# Substitutions in a minibinder against a Siphonobacter nucleotide kinase

The target is a nucleotide kinase from an unclassified Siphonobacter, possibly just one domain of it.

Target sequence: MKIGNIILLTGNFGIGKSSIIQGEGRQEGRFYVHSNGWQVLGDRNGADVALKNISKADLLNGLRNYPGNLIITGVYFQSHKDLDIYSKYHHLHVIFLRTSKANNRLRIKSRGGKWNEQTWAENHNSLLKLFDLCTRKRITRLVMDNDRPLDVVRAEFWQYLNSLGNENPGTT

Starting binder and first baseline: MSFRSTREFFEDYAEYLENRRERGEGDIEEFEYEERPDDDDDYYRREVRYRTRDGDEYIVRFRVRR

Computed backbone of the complex, before any changes:
């Protein structure tokens, strides 16, 4: 019935989502394919580059023909309609990667970036709306604390994803 | 430190729900907030429950490390 899992990795800007999803693999078309079988839509940094020469609607509708385990990240991939597409043929899990506001600001400043309070607040509110949307749709969701060292968070993230891998070829 | 970001997210989400109910936005009719003990003394639980006008009930639980 379901053809795999989709992890939608969300979080405010500058918290390290792309760093969390890094791993050994290679680019294959519109996906970065990890050696462990998980496939990142777009490149190893996220989904934005997957939109080259294709509409979002066509890209996402094509996922119904793409069995296996997928990782999607990016603000343009989190709408009500997007979630419906992800849930139809895959088991959808939404991960809310979180830091405190203070730590988010410190991390951005420590890397030479500029802190924008209004942008942070707007994205934060959008994440609250998304969390409630997942609640209303009864979609599996979890909040993952990113106030910890990157290696610890990355290990927790991949441990969770690996626990889901039992739904791949062994079921067919 | 991990406790602060999770606690802050839960508090902001509960406030978001309450504000929607108060402004009449969406379909939220009834709203409750509770804090409960956990079986593990290093944790406690926070819970938000709300009901919509069509009778559906939603429960969101956070397990928070002390």

Every structure and binding outcome here is computed rather than measured.

## Mutant 1

Problem: Do the binder substitutions Phe10→Met, Glu11→Leu, Asp12→Glu and Tyr13→Leu together damage the predicted interface?

Solution: Yes, binding likely suffers badly, and the baseline stays. The mutant has no reliable bound structure. In the baseline, binder Asp12 hydrogen-bonds to target His124, while binder Tyr13 lies against target Phe131 and hydrogen-bonds to Asp132 and Thr135. Leucine cannot make those bonds, a plausible cause, though the four substitutions cannot be separated.

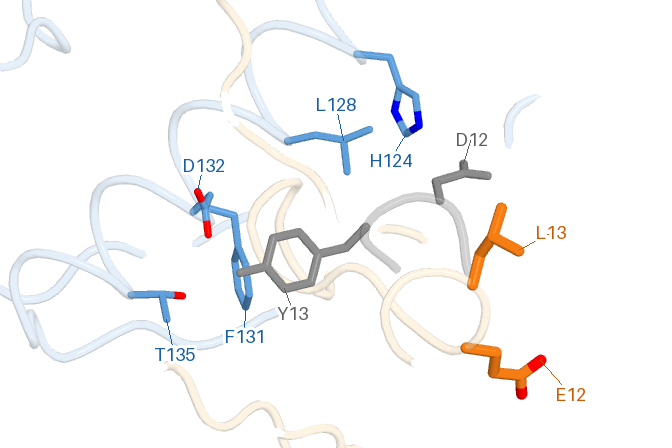
Tyr13→Leu and Asp12→Glu near target His124, Leu128, Phe131, Asp132 and Thr135, with old side chains gray, new ones orange and target residues blue. Dashes in these pictures mark polar contacts in a single prediction; a bond that most other predictions lack is treated as absent in the text.

## Mutant 2

Problem: Is Asp27→Tyr bad news for predicted binding?

Solution: Yes, it falls sharply, and the substitution is dropped. Asp27, in a binder loop, forms a salt bridge with target Arg136. Neutral tyrosine cannot replace that charge, which may also offset the repulsion between Arg136 and nearby binder Arg20.

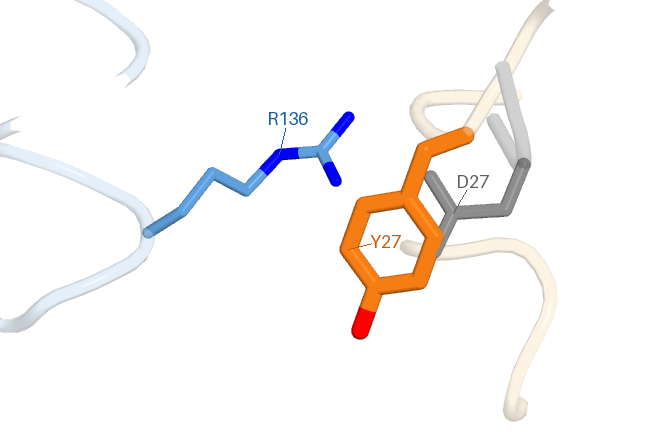
Asp27→Tyr beside target Arg136.

## Mutant 3

Problem: For modelled binding, is Leu17→Ala an upgrade or a downgrade?

Solution: A large downgrade, so the baseline stands. Leu17, on the binder's helix, only grazes target Asp132, too little to explain the result. It may instead support the binder's own fold.

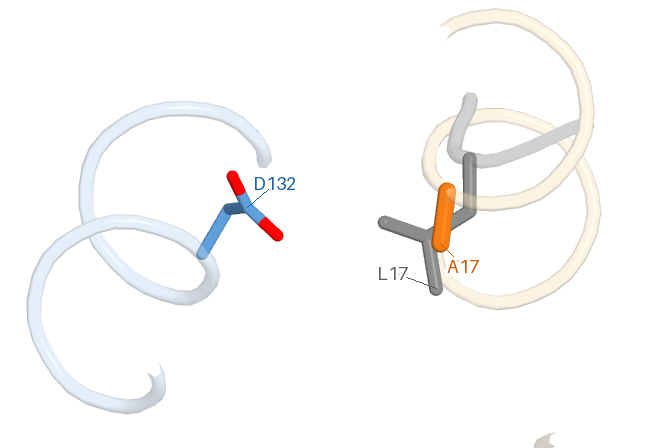
Leu17→Ala near target Asp132.

## Mutant 4

Problem: Would Ser2→Asn, Glu8→Ile, Tyr16→Ala and Tyr58→Phe together be expected to mature affinity?

Solution: No, predicted affinity erodes severely, and none is kept. Tyr16, on the binder's helix, rests against target Leu128, Lys129 and Asp132, a surface alanine is too short to cover. Tyr58, on the binder's third strand, meets target Thr135, Arg136 and Arg138; phenylalanine keeps its ring but lacks its hydroxyl. Losing the Tyr16 ring is a reasonable but unproven suspect.

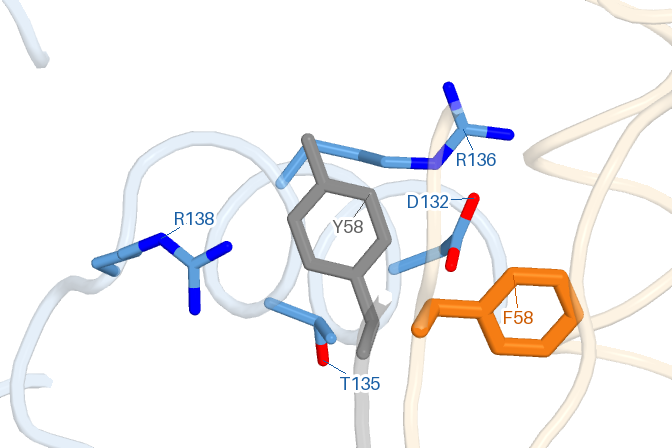
Tyr58→Phe with target Asp132, Thr135, Arg136 and Arg138.

## Mutant 5

Problem: Does Tyr13→Phe damage the modelled interface?

Solution: Yes, binding likely suffers greatly, and tyrosine stays. This substitution removes only the hydroxyl that bonds to target Asp132 and Thr135. A ring against target Phe131 seems insufficient without that polar anchor, which the leucine of mutant 1 also lacks.

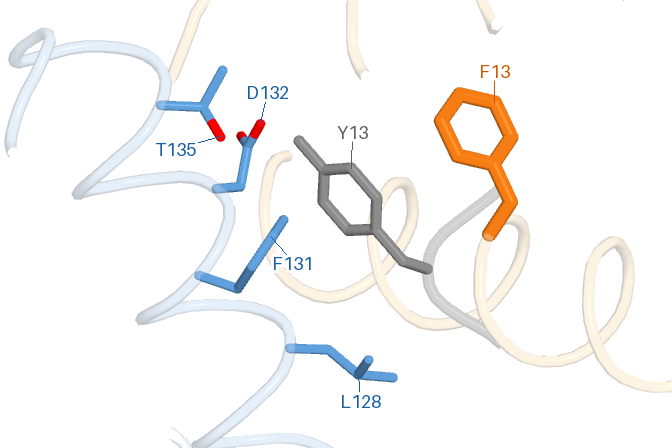
Tyr13→Phe with target Leu128, Phe131, Asp132 and Thr135.

## Mutant 6

Problem: Is Ser2→His bad news for computed binding?

Solution: Yes, very bad news, and the baseline is unchanged. Ser2, in the binder's opening loop, has no stable contact with the target, so the contacts do not explain the loss.

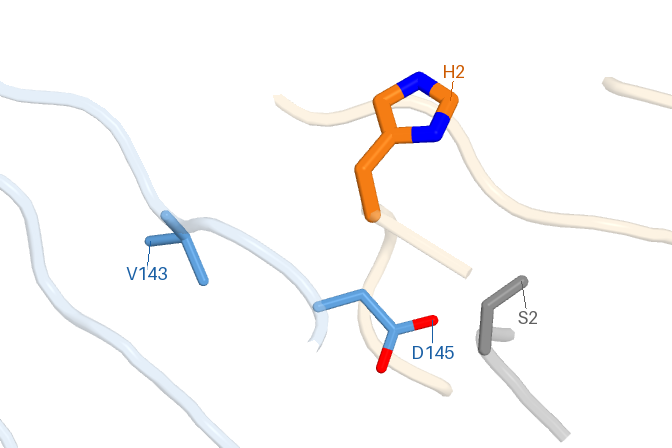
Ser2→His near target Val143 and Asp145.

## Mutant 7

Problem: Is Phe9→Ile a predicted upgrade or downgrade for binding?

Solution: A steep downgrade, and it is discarded. From the binder's helix, Phe9 nestles among target Arg98, Leu128, Phe131 and Val143. Isoleucine is also hydrophobic, but its shorter, branched shape probably fills this site less well than a flat ring.

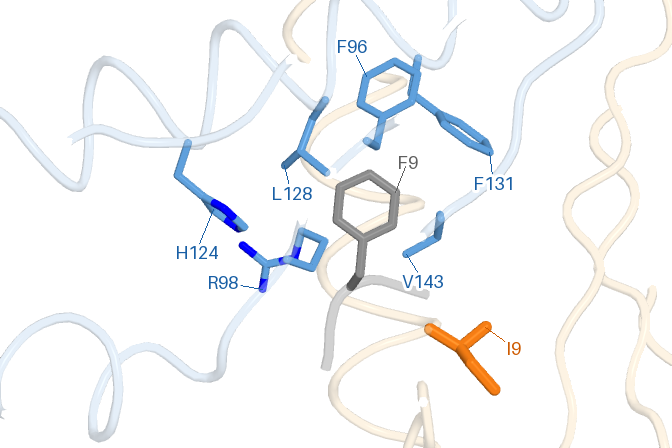
Phe9→Ile among target Arg98, Leu128, Phe131 and Val143.

## Mutant 8

Problem: Would Phe3→His count as affinity-maturing in the predictions?

Solution: Yes, predicted affinity improves, and this mutant becomes the baseline. Phe3, in the binder's opening loop, has no lasting target contact, whereas histidine brushes target Asp145 and Arg148. A polar ring may suit these charged neighbours better. The gain comes even though binder Phe62 loses contact with target Phe131.

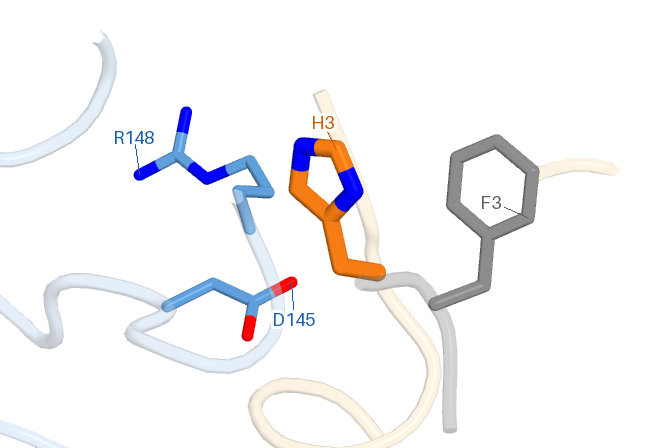
Phe3→His beside target Asp145 and Arg148.

## Mutant 9

Problem: Does Phe9→Tyr harm the predicted interface?

Solution: Yes, binding likely suffers heavily, so the His3 baseline remains. Tyrosine adds a hydroxyl to the largely nonpolar site around target Leu128, Phe131 and Val143, where it may lack room or a partner. Together with isoleucine, this suggests a site selective for both shape and nonpolar character.

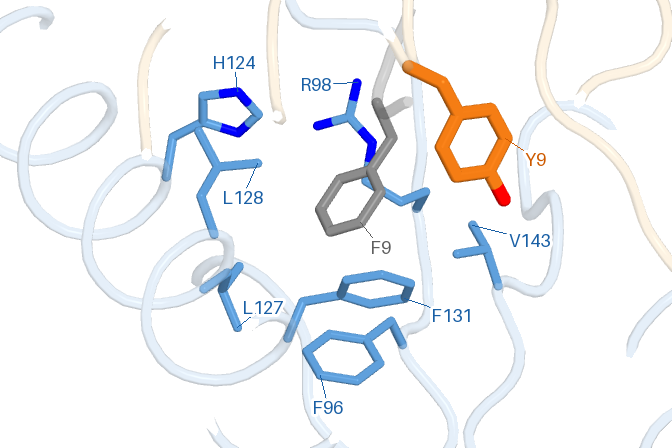
Phe9→Tyr among target Arg98, Leu128, Phe131 and Val143.

## Mutant 10

Problem: Are His3→Arg, Thr6→Asn, Val48→Tyr and Tyr58→Glu together bad news for modelled binding?

Solution: Yes, it drops a long way, and all are rejected. Binder Thr6 lies against target Val143, and asparagine lacks its methyl group. Glutamate at binder position 58 could complement target Arg136 and Arg138, but gives up the ring resting on them. Arginine at binder position 3 may repel target Arg148. No single cause is isolated.

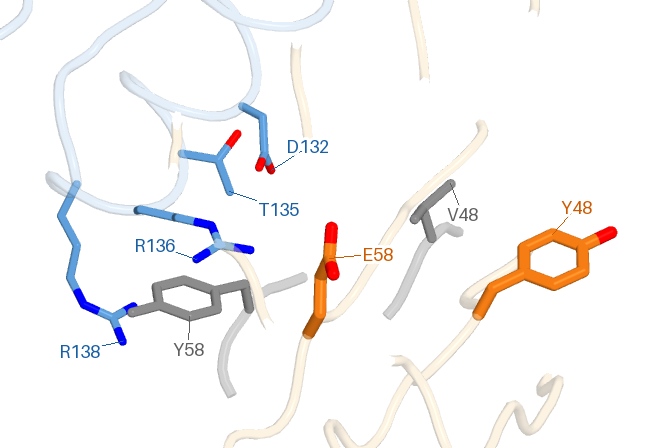
Tyr58→Glu and Val48→Tyr with target Asp132, Thr135, Arg136 and Arg138.

## Mutant 11

Problem: Is combining His3→Phe, Glu30→Ile, Tyr50→Gly and Val60→Asp an upgrade or a downgrade for predicted binding?

Solution: A major downgrade, leaving the baseline in place. Glycine removes the side chain of Tyr50, on the binder's second strand, which hydrogen-bonds to target Asp132 and leans on Thr135. Aspartate puts a charge where binder Val60 meets nonpolar target Phe131. The earlier gain at position 3 is also reversed, and any of these could contribute.

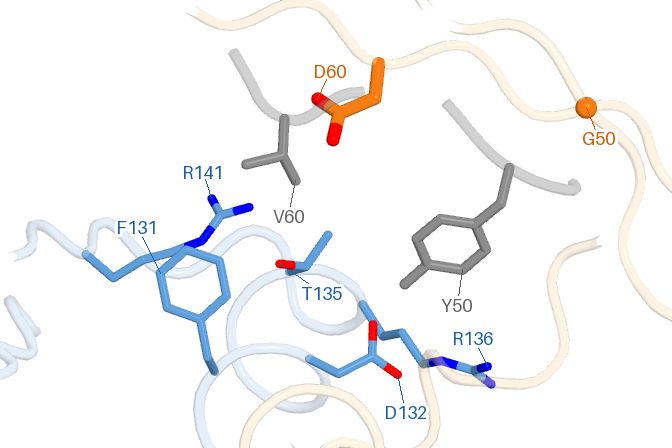
Val60→Asp and Tyr50→Gly with target Phe131, Asp132, Thr135 and Arg136.

## Mutant 12

Problem: On the His3 baseline, would Tyr13→Phe be expected to mature affinity?

Solution: No, predicted affinity again erodes sharply, and tyrosine is retained. The same result in a second background strengthens the inference that its hydrogen bonding to target Asp132 and Thr135 matters.

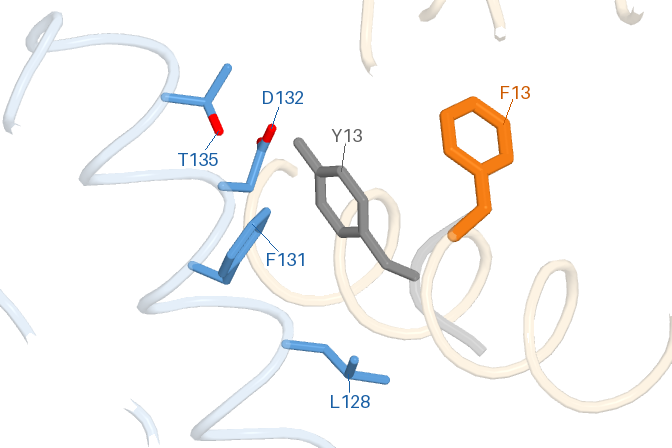
Tyr13→Phe near target Leu128, Phe131, Asp132 and Thr135.

## Mutant 13

Problem: Does Arg21→Tyr damage the computed interface?

Solution: No, it likely benefits binding, and Tyr21 joins the baseline. Neither side chain at this position on the binder's helix engages the target consistently, so direct contacts do not account for the gain.

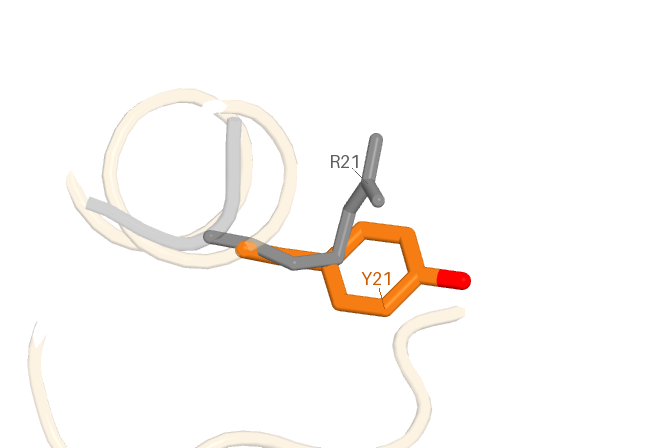
Arg21→Tyr, with no target residue close enough to draw.

## Mutant 14

Problem: Are Ser5→His, Phe10→Trp, Ile28→Glu and Arg61→Tyr together bad news for predicted binding?

Solution: Yes, it declines steeply, and none carries forward. In the current baseline, Ser5 on the binder's helix sits against target Thr99 and hydrogen-bonds to Arg98, Asp145 and Asp147. Binder Phe10 now touches target Phe131 and Val143. Histidine and tryptophan are both bulkier and might crowd these sites, though neither is tested alone.

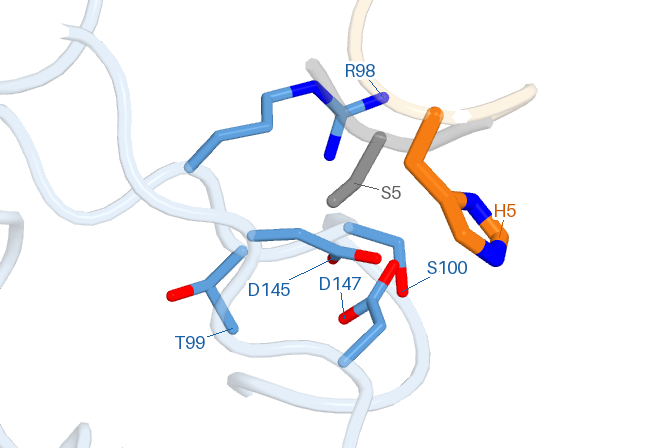
Ser5→His with target Arg98, Thr99, Ser100, Asp145 and Asp147.

## Mutant 15

Problem: For modelled binding, is Phe10→Arg with Tyr58→Arg an upgrade or a downgrade?

Solution: A severe downgrade, so the baseline holds. Binder Arg10 would bring charge toward nonpolar target Phe131 and Val143, while binder Arg58 would face the like charges of target Arg136 and Arg138. Either mismatch could be responsible.

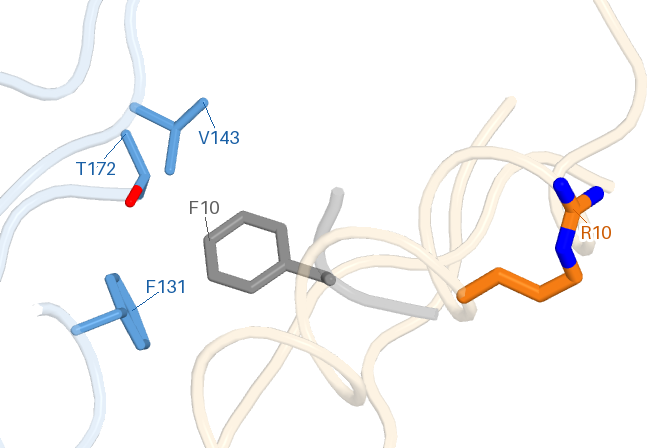
Phe10→Arg near target Phe131 and Val143.

## Mutant 16

Problem: Would Ser5→Ala, Phe10→Ile, Tyr33→Phe and Asp41→Pro together mature predicted affinity?

Solution: Yes, modelled affinity rises, and all four enter the baseline. Binder Ala5 gives up serine's hydrogen bonds but fits against target Arg98 and Thr99. Binder Ile10 loses phenylalanine's target contacts, and positions 33 and 41 have no steady ones before or after. Meanwhile, binder Thr6 trades its contact with target Val143 for hydrogen bonds to Asp145, and binder Glu8 settles against target Ser100. The start of the helix may seat better, but no one substitution can be credited.

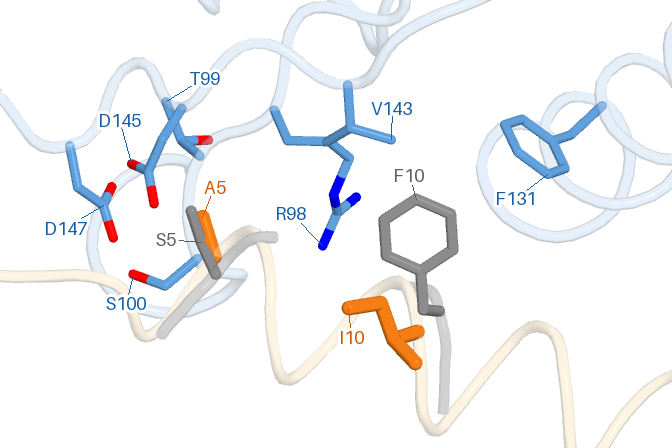
Ser5→Ala and Phe10→Ile with target Arg98, Thr99, Phe131, Val143 and Asp145.

## Mutant 17

Problem: Do Phe9→Leu, Tyr16→Gln, Tyr50→Trp and Thr52→Asp together damage the predicted interface?

Solution: Yes, binding likely suffers badly, and the set is dropped. The binder loses the Phe9 ring beside target Phe131, the Tyr16 ring over target Leu128 and Lys129, and the Tyr50 hydroxyl that bonds to target Asp132. Earlier results make position 9 a suspect, without excluding the others.

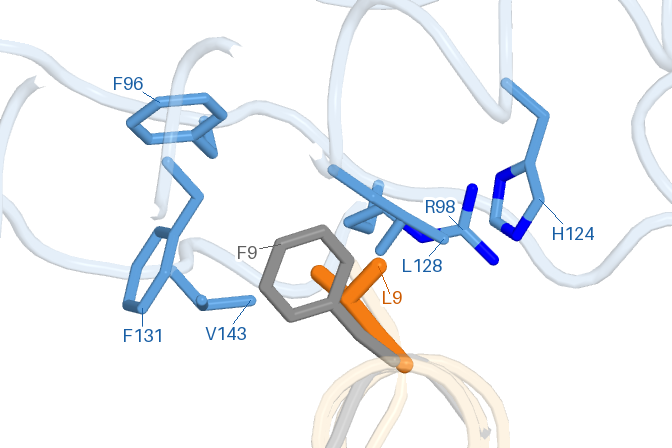
Phe9→Leu among target Arg98, Leu128, Phe131 and Val143.

## Mutant 18

Problem: Is Asp12→Phe with Tyr44→Glu bad news for computed binding?

Solution: No, good news: predicted binding rises, and both join the baseline. Binder Phe12 sacrifices the hydrogen bond to target His124, but still lies against His124 and Leu128 and now reaches Trp120. This aromatic, hydrophobic patch plausibly suits a ring better than a carboxylate. Binder position 44 stays out of steady contact, although its contribution cannot be excluded. Elsewhere, binder Met1 gains contact with target Arg148 and Pro149, and binder His3 sits more closely against target Asp145.

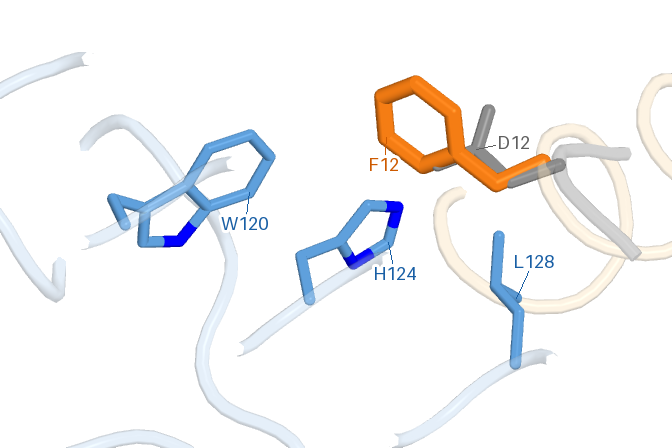
Asp12→Phe with target Trp120, His124 and Leu128.

## What this target wants from a binder

Mutant 18 is the best design overall, with a confidently modelled interface and far better predicted binding than the start. It carries Phe3→His, Ser5→Ala, Phe10→Ile, Asp12→Phe, Arg21→Tyr, Tyr33→Phe, Asp41→Pro and Tyr44→Glu.

Final sequence: MSHRATREFIEFYAEYLENRYERGEGDIEEFEFEERPDDDPDYERREVRYRTRDGDEYIVRFRVRR

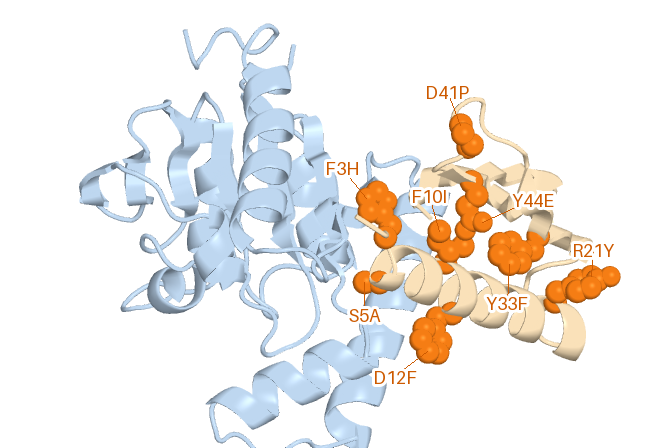
The whole final complex, with the target pale blue, the binder pale orange and side chains that differ from the start as orange spheres.

The predictions favor an aromatic face on the binder's helix. Single substitutions support Phe9 for the nonpolar site around target Leu128, Phe131 and Val143, and Tyr13 with its hydroxyl for target Asp132. Grouped substitutions suggest Phe12 against target Trp120 and His124, and Tyr16 over target Leu128 and Lys129.

Around that face, the models favor polar His3 and Thr6 near target Asp145, a small residue at binder position 5, and acidic Asp27 opposite target Arg136. On the binder's strands, Tyr50 bonds to target Asp132, Tyr58 rests on target Arg136 and Arg138, and nonpolar Val60 and Phe62 cover target Phe131, though none is tested alone.

The predictions disfavor reshaping Phe9, removing the Tyr13 hydroxyl or losing the Asp27 charge. Less certainly, they argue against bulk at position 5 and charge at positions 10, 58 and 60. Binder Ser2 and Leu17 are also best kept, since even residues with little target contact can matter to predicted binding.